Substitutions in an antibody Fv modelled against a Nitrosopumilus output domain-containing protein

The target was a Nitrosopumilus output domain-containing protein from unclassified Nitrososphaerota, possibly a single domain of it. The site was a largely helical surface mixing acidic and aliphatic side chains.

Target sequence: MRDKDNLFGTLVSLAIEQTLIDFNPAVLDKVATRLYEKYQCKIEDCYRHPDYLSDVLKHLFGNSYNSILASIRAKLDEFSYQEPISKFLGDLEK

Starting Fv: VH: QVQLVESGPALVKPTQTLTLTCSFSGFSLDLSPMGISWIRQPPGKALEWLALIERDDDKHYSSSLKTRLTISKDTSKSQVVLTMTNMDPVDTATYYCARDYISLLRKSHGFYLWGRGTLVTVSS VL: QPVLTQPPSASGTPGQRVTISCSGSSSNIGSRGVSWYQQVPGTAPKLLIYGNNQRPSGVPDRFSGSKSATSASLAISGLQSEDEADYYCAASDGSSLYTVVFGGGTKLTVL

The predicted pose of the binder on its target:
């Protein structure tokens, strides 16, 4: 269970990081800082806290928020048959 | 606001030790998988990478300068420090610190945020 | 002689397309991603491209990068006077991904 959670958490963390870096590497620092300041949450913990990530992304990206979500979904798409990934994406997009 | 600022400028005599501090704000080294690199540029010449310190305190050095360089960080002070021993007039350059994204997937560095640079002059 | 070789200069007129090459070897460009930097004289470098062809937001889309075998190329389409600058390629070299080498730089003049 913990090893499988670490796998899914790692996949989600990498997808978030790569999405933000593809947009702009400086934004990764900004998102990481805002998550920690507001929620005491690191990017590697966002698998368990899609609502925290959603809140921070909405504030930082505003009108571009849906584009960022679509990019995260695209990076996780090949894993979306796995229930933990589909649940994370559903909760993030809520 | 995210920024990096190098200490200096500095005037150093040959054989002396240079110590440069990179002070940063708007991010923490421990919150994202990125590092801080030092890069120098002699007047009118190319950029030269010197050293990198990562979030997990792993350190990497230019092979040609490895015996002269030490890099360290103090996350609580938001600082990275570079020490370079046995300075010589050929080490005269602008020294930059930069935020270093290292992509394992793309096997690539991206120095996406730079300080304004600091001039170090080595003169007898 | 730098490990990564760039032409020392390049030129073009406004509106034209210019390419800047970066030649390396299997120990760098052949197995590693290339980044490109723009440096206006008297200022710090600015990241244009990383991972061969990835352009961060805020960099105009007229800048693009590519790689073939052990050589990389930066292309600038729709050349503008503010593109006059020095351009550097960079990649890791040898056994370590964590070390970096820069090209010798290319001075781009806009005629």
């Amino acid at each position: 269970m913990r090893d499988k959670d670490n796998l899914f958490g790692t996949l989600v963390s990498l997808a978030i990081e790569q999405t933000l870096i593809d947009f702009n590497p400086a934004v990764l620092d900004k998102v990481a800082t805002r998550l920690y300041e507001k929620y005491q949450c690191k990017i590697e913990d966002c698998y368990r806290h899609p609502d925290y990530l959603s809140d921070v992304l909405k504030h930082l990206f505003g009108n571009s928020y849906n584009s960022i979500l679509a990019s995260i979904r695209a990076k996780l798409d090949e894993f979306s048959y796995q229930e933990p990934i589909s649940k994370f994406l559903g909760d993030l997009e809520k | 606001q995210v920024q990096l600022v190098e200490s200096g400028p500095a005037l150093v005599k040959p054989t002396q030790t240079l110590t440069l501090t990179c002070s940063f704000s708007g991010f923490s080294l421990d919150l994202s998988p990125m590092g801080i690199s030092w890069i120098r540029q002699p007047p009118g010449k190319a950029l030269e990478w010197l050293a990198l310190i990562e979030r997990d305190d792993d350190k990497h050095y230019s092979s040609s300068l490895k015996t002269r360089l030490t890099i360290s960080k103090d996350t609580s002070k938001s600082q990275v420090v570079l020490t370079m021993t046995n300075m010589d007039p050929v080490d005269t350059a602008t020294y930059y610190c930069a935020r270093d994204y290292i992509s394992l997937l793309r096997k690539s560095h991206g120095f996406y945020l730079w300080g304004r640079g600091t001039l170090v002059t080595v003169s007898s | 002689q730098p490990v990564l070789t760039q032409p020392p200069s390049a030129s073009g007129t406004p509106g034209q397309r210019v390419t800047i090459s970066c030649s390396g070897s299997s120990s760098n460009i052949g197995s590693r991603g290339v980044s490109w930097y723009q440096q206006v004289p008297g200022t710090a470098p600015k990241l244009l491209i990383y991972g061969n062809n990835q352009r961060p937001s805020g960099v105009p889309d007229r800048f693009s990068g590519s790689k073939s075998a052990t050589s990389a190329s930066l292309a600038i389409s729709g050349l503008q006077s503010e593109d006059e600058a020095d351009y550097y390629c960079a990649a890791s070299d040898g056994s370590s991904l964590y070390t970096v080498v820069f090209g010798g730089g290319t001075k781009l003049t806009v005629l």

All structures and binding effects were computed, and none was measured. Residues were numbered sequentially along each chain, with antibody residues labelled heavy or light. Each variant was made from, and compared with, the best design so far, termed the working design.

Substituting heavy phenylalanine 27 to threonine and heavy proline 33 to arginine gave a predicted loss in affinity. Phe27 had packed against target Asp29, and Pro33 against target Glu17 and Leu28. The variant could not be placed reliably, and the effects of the two substitutions could not be separated.

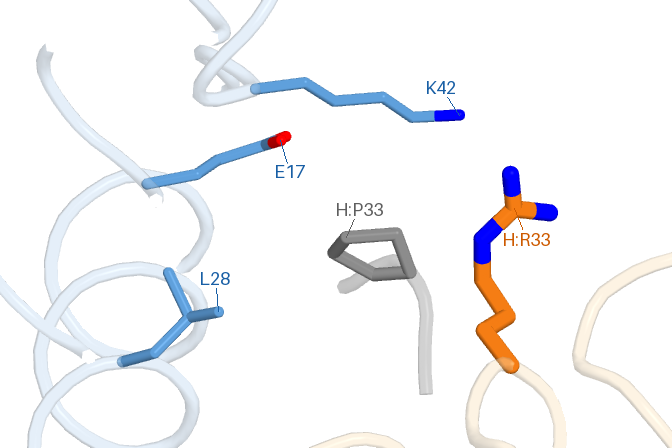
Heavy proline 33 to arginine, overlaid on the earlier pose near target Glu17, Leu28 and Lys42, with the old side chain gray, the new one orange and target residues blue. In every panel, a dashed line is a polar contact in that particular model; the text counts only contacts that most of the models share.

Computationally, the Fv carrying heavy arginine 55 to tyrosine and heavy tyrosine 101 to asparagine bound less favorably. Arg55 had formed a salt bridge with target Glu44, while Tyr101 had hydrogen-bonded to target Gln18 and rested on Ile21. No dependable pose emerged, and losing either the charge or the ring could have been responsible.

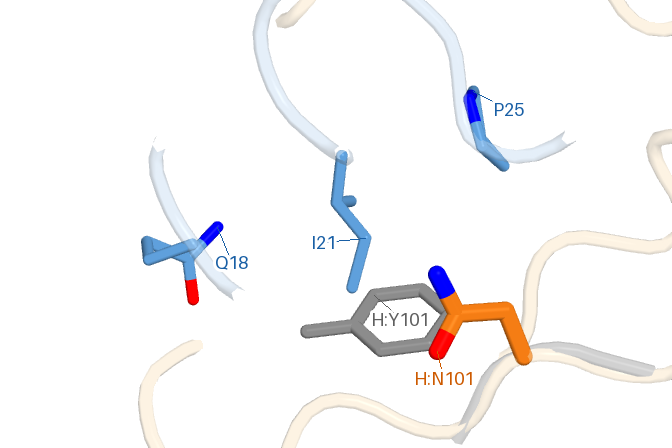
Heavy tyrosine 101 to asparagine, overlaid on the earlier pose near target Gln18, Ile21 and Pro25.

The heavy phenylalanine 27 to histidine variant showed poorer predicted binding. Its pose was uncertain, but the smaller, more polar ring may have been a poor replacement for phenylalanine against target Asp29.

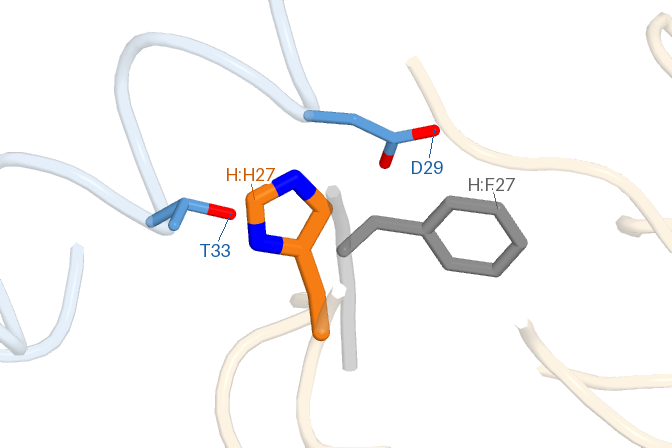
Heavy phenylalanine 27 to histidine, with target Asp29 and Thr33.

Substituting heavy glycine 110 to leucine gave a predicted gain in affinity. Glycine had made no lasting target contact, and leucine only grazed target Ile21. Heavy Leu105 began packing on target Gln18, while light Ser57 lost its packing and backbone-to-backbone hydrogen bond with target Phe23. The benefit may therefore have been indirect, through the arrangement of CDR-H3. This became the working design.

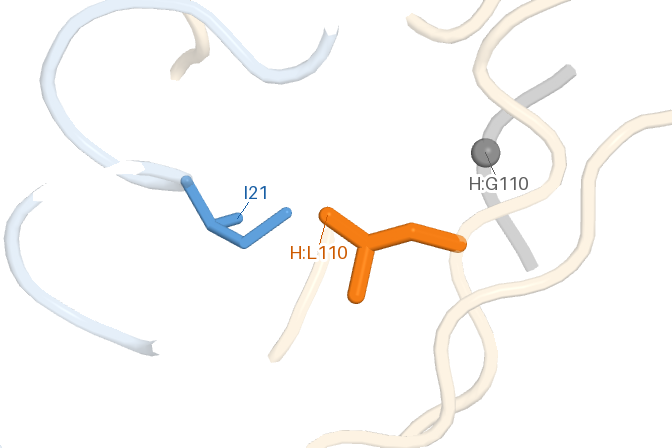
Heavy glycine 110 to leucine, with target Ile21.

With heavy arginine 99 to asparagine and light glutamine 54 to histidine, the Fv was modelled to bind far less favorably, and its placement was unresolved. Arg99 had formed a salt bridge with target Asp29, whereas Gln54 had only brushed target Asp22. The lost charge was the likelier cause, although this pair did not isolate it.

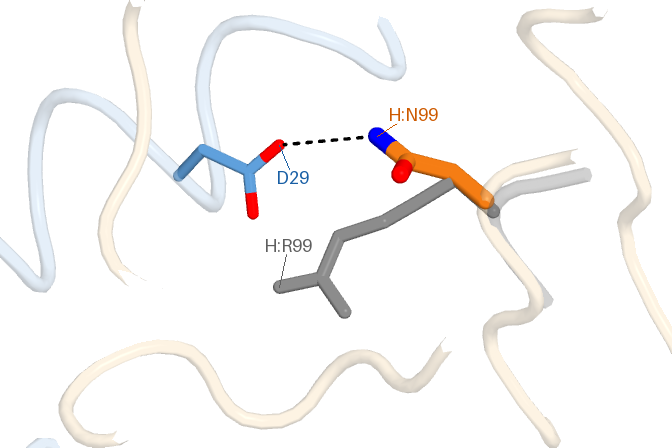
Heavy arginine 99 to asparagine, with target Asp29.

The heavy leucine 105 to isoleucine variant showed essentially unchanged predicted binding. Both isomers packed on target Gln18, suggesting that this contact tolerated different branching. Leucine was retained.

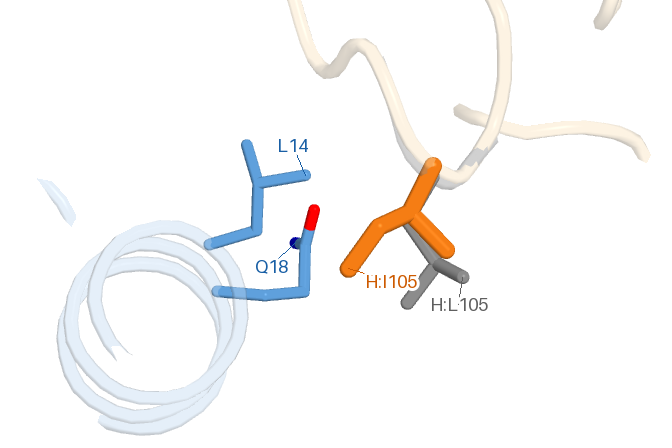
Heavy leucine 105 to isoleucine, with target Leu14 and Gln18.

Substituting heavy methionine 34 to leucine and heavy arginine 106 to glycine lowered the predicted affinity. Leu34 kept methionine's contact with target Leu28 but not with Asp29, and heavy Pro33 lost contact with target Leu28. Glycine gave up arginine's salt bridge to target Asp22 and its hydrogen bond and packing with Gln18. Either substitution could have contributed.

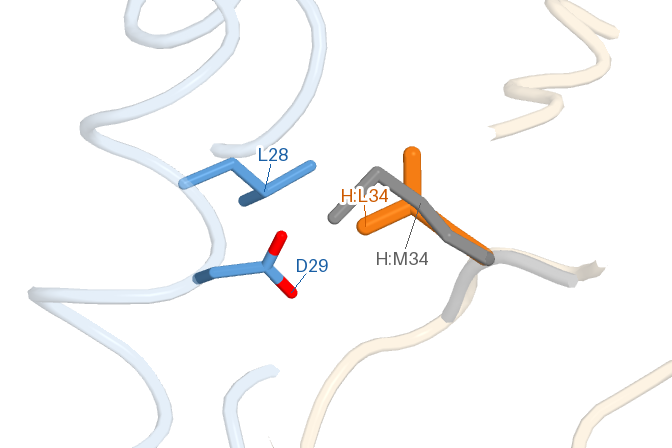
Heavy methionine 34 to leucine, with target Leu28 and Asp29.

Computationally, the Fv carrying heavy arginine 99 to methionine bound far less favorably, with no reliable pose. Methionine is long and flexible but cannot form a salt bridge with target Asp29. Together with the asparagine variant, this pointed to a need for positive charge here.

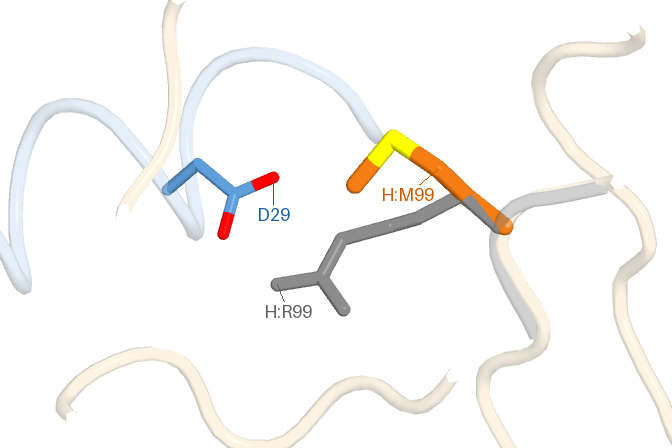
Heavy arginine 99 to methionine, overlaid on the earlier pose near target Asp29.

The heavy serine 32 to tyrosine variant showed much poorer predicted binding. Serine had hydrogen-bonded to target Asp29. Tyrosine carries its hydroxyl much farther out, on a ring that may not have fitted, although the pose was too uncertain to confirm this.

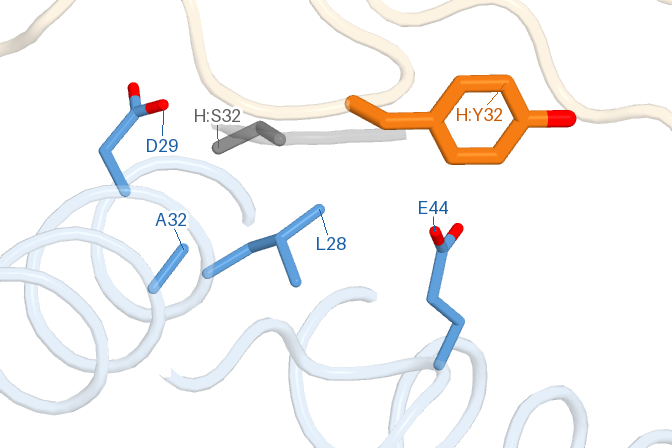
Heavy serine 32 to tyrosine, with target Leu28, Asp29, Ala32 and Glu44.

Substituting heavy serine 103 to glutamine raised the predicted affinity. The longer side chain exchanged a hydrogen bond to target Gln18 for packing on Ile21. Heavy Leu110 now reached target Pro25, and light Tyr50 hydrogen-bonded to the target Ile21 backbone, although some other contacts lapsed. Better coverage of this nonpolar patch plausibly explained the gain, and the substitution was carried forward.

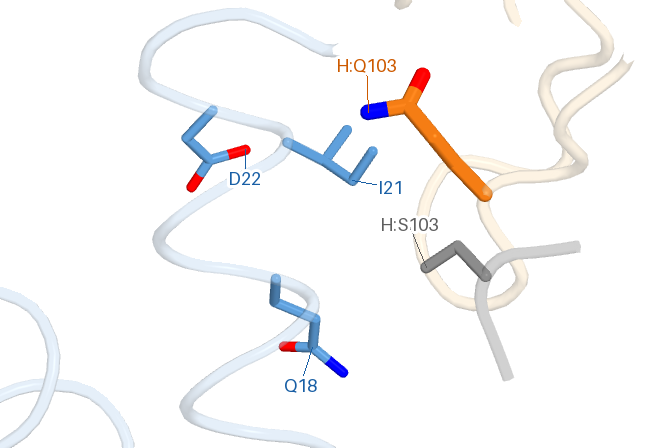
Heavy serine 103 to glutamine, with target Gln18, Ile21 and Asp22.

The Fv carrying heavy aspartate 100 to glutamine was modelled to bind comparably to the working design. Neither residue touched the target consistently, and light Ser57 recovered its contacts with target Phe23 without evident benefit. Aspartate was retained.

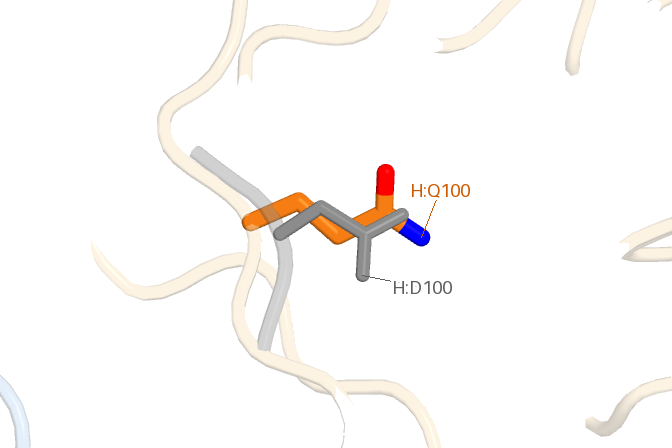
Heavy aspartate 100 to glutamine, with no target residue close enough to draw.

The variant combining heavy glutamine 103 to serine with light tyrosine 50 to valine showed poorer predicted binding. The pose shifted, and Ser103 hydrogen-bonded to target Glu17 instead of packing on Ile21. Tyr50, a framework residue, had covered target Ile21 and Pro25 and hydrogen-bonded to the backbone of Ile21 and Asp22, whereas valine scarcely reached Ile21. Because the variant also undid an earlier gain, the cost of valine alone was unknown.

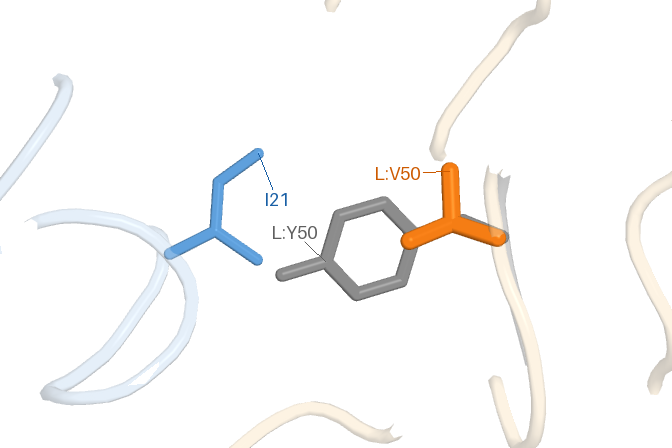
Light tyrosine 50 to valine near target Ile21, with the previous Fv overlaid on the new pose.

Substituting heavy proline 33 to serine and heavy tyrosine 112 to asparagine gave a predicted gain in affinity. The pose shifted. Proline had packed on target Glu17 and Leu28 but could not donate hydrogen bonds. Serine bonded to Glu17 through its backbone and to Glu17 and Gln18 through its side chain, and still packed on Glu17. Asn112 only skimmed target Pro25 and Asp29, giving up tyrosine's packing on Pro25 and Ala26 and its hydrogen bond to Asp29. Heavy Leu31 moved from target Tyr36 and Lys42 onto Glu17, Leu28 and Ile43, and heavy Phe27 left target Asp29. Neither substitution could be credited alone, and both entered the working design.

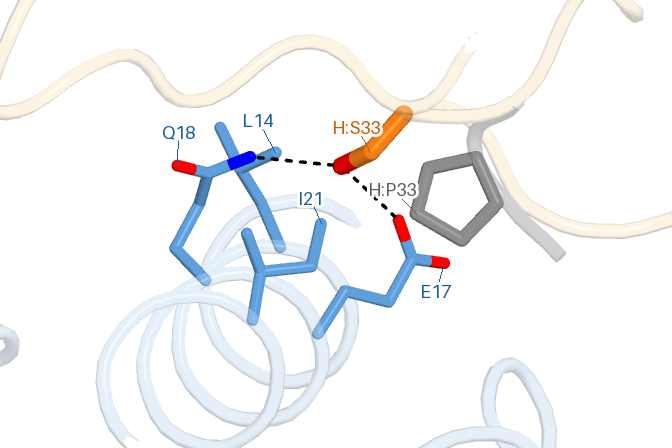
Heavy proline 33 to serine near target Leu14, Glu17, Gln18 and Ile21, with the previous Fv overlaid on the new pose.

Computationally, the Fv carrying heavy serine 33 to threonine bound less favorably. The hydrogen bonds to target Glu17 and Gln18 persisted, but packing on Glu17 was lost, suggesting that the added methyl group hindered a close fit.

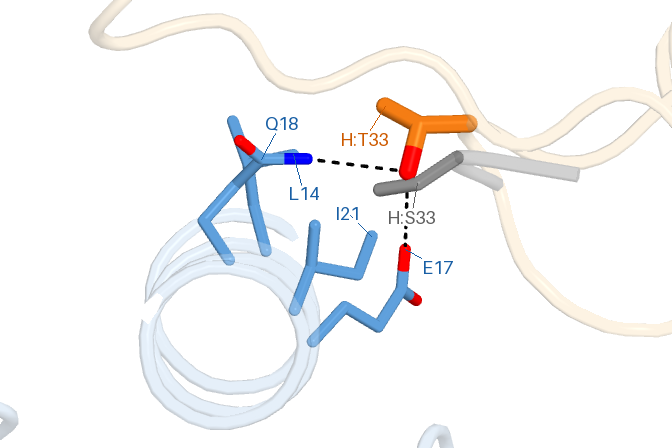
Heavy serine 33 to threonine, with target Leu14, Glu17, Gln18 and Ile21.

The variant combining heavy leucine 104 to isoleucine with light glutamine 54 to arginine showed much poorer predicted binding. Ile104 preserved the packing on target Leu14 and Gln18 and the backbone hydrogen bond to Gln18, and Arg54 still bonded to the target Asp22 backbone. Heavy Leu105 lost its packing on Asp22, but the contacts did not readily explain so large a drop.

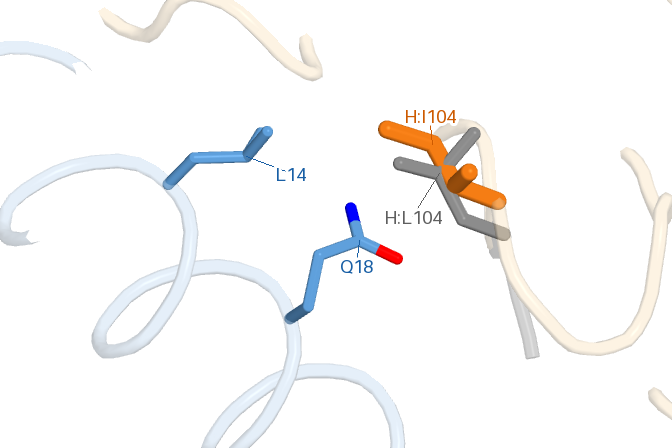
Heavy leucine 104 to isoleucine, with target Leu14 and Gln18.

Substituting heavy leucine 105 to glycine gave a large predicted loss in affinity and no trustworthy pose. Leucine had packed on target Asp22, so glycine removed that contact and may also have loosened CDR-H3. With the earlier tolerance of isoleucine, this suggested a need for aliphatic bulk.

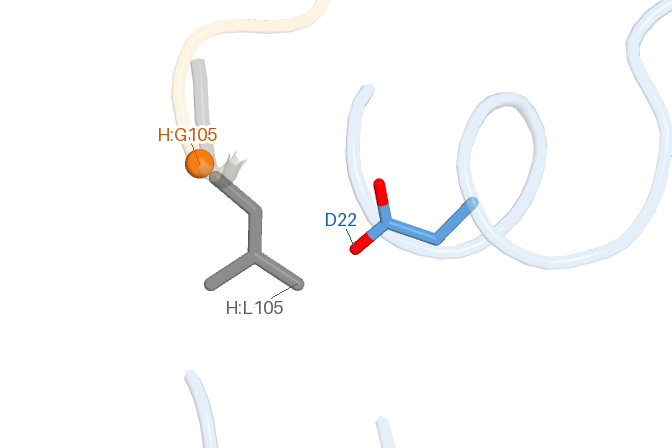
Heavy leucine 105 to glycine, overlaid on the earlier pose near target Asp22.

The best design overall carried four heavy-chain substitutions: proline 33 to serine, serine 103 to glutamine, glycine 110 to leucine and tyrosine 112 to asparagine. It was predicted to bind far better than the starting Fv, with a confidently modelled interface.

Final Fv: VH: QVQLVESGPALVKPTQTLTLTCSFSGFSLDLSSMGISWIRQPPGKALEWLALIERDDDKHYSSSLKTRLTISKDTSKSQVVLTMTNMDPVDTATYYCARDYIQLLRKSHLFNLWGRGTLVTVSS VL: QPVLTQPPSASGTPGQRVTISCSGSSSNIGSRGVSWYQQVPGTAPKLLIYGNNQRPSGVPDRFSGSKSATSASLAISGLQSEDEADYYCAASDGSSLYTVVFGGGTKLTVL

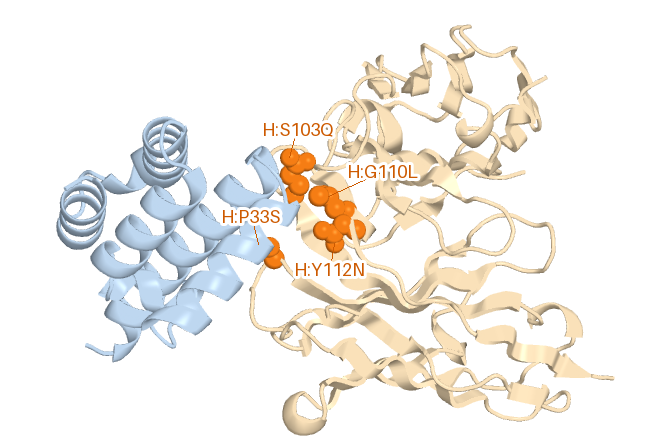
The final complex, with the target pale blue, the Fv pale orange and side chains that differ from the start as orange spheres.

The predictions favored positive charge opposite the target's acidic residues, most clearly heavy Arg99 against target Asp29, with heavy Arg55 also pairing with target Glu44. Small hydrogen-bonding side chains suited heavy positions 32 and 33, where both serines finally engaged target Glu17. The target's nonpolar residues were covered by heavy Leu31 at Leu28 and Ile43, heavy Leu104 at Leu14, and heavy Tyr101, Gln103 and Leu110 with light Tyr50 across Ile21 and Pro25. Target Gln18 bonded to the CDR-H3 backbone, while target Asp22 met the bulk of heavy Leu105 and hydrogen bonds from heavy Gln103 and light Gln54.

The predictions disfavored neutralizing heavy Arg99, enlarging either CDR-H1 serine, reducing heavy Leu105 to glycine and, in the starting pose, replacing heavy Phe27. They also disfavored pairing heavy Ile104 with light Arg54, even though both preserved the direct contacts at their positions.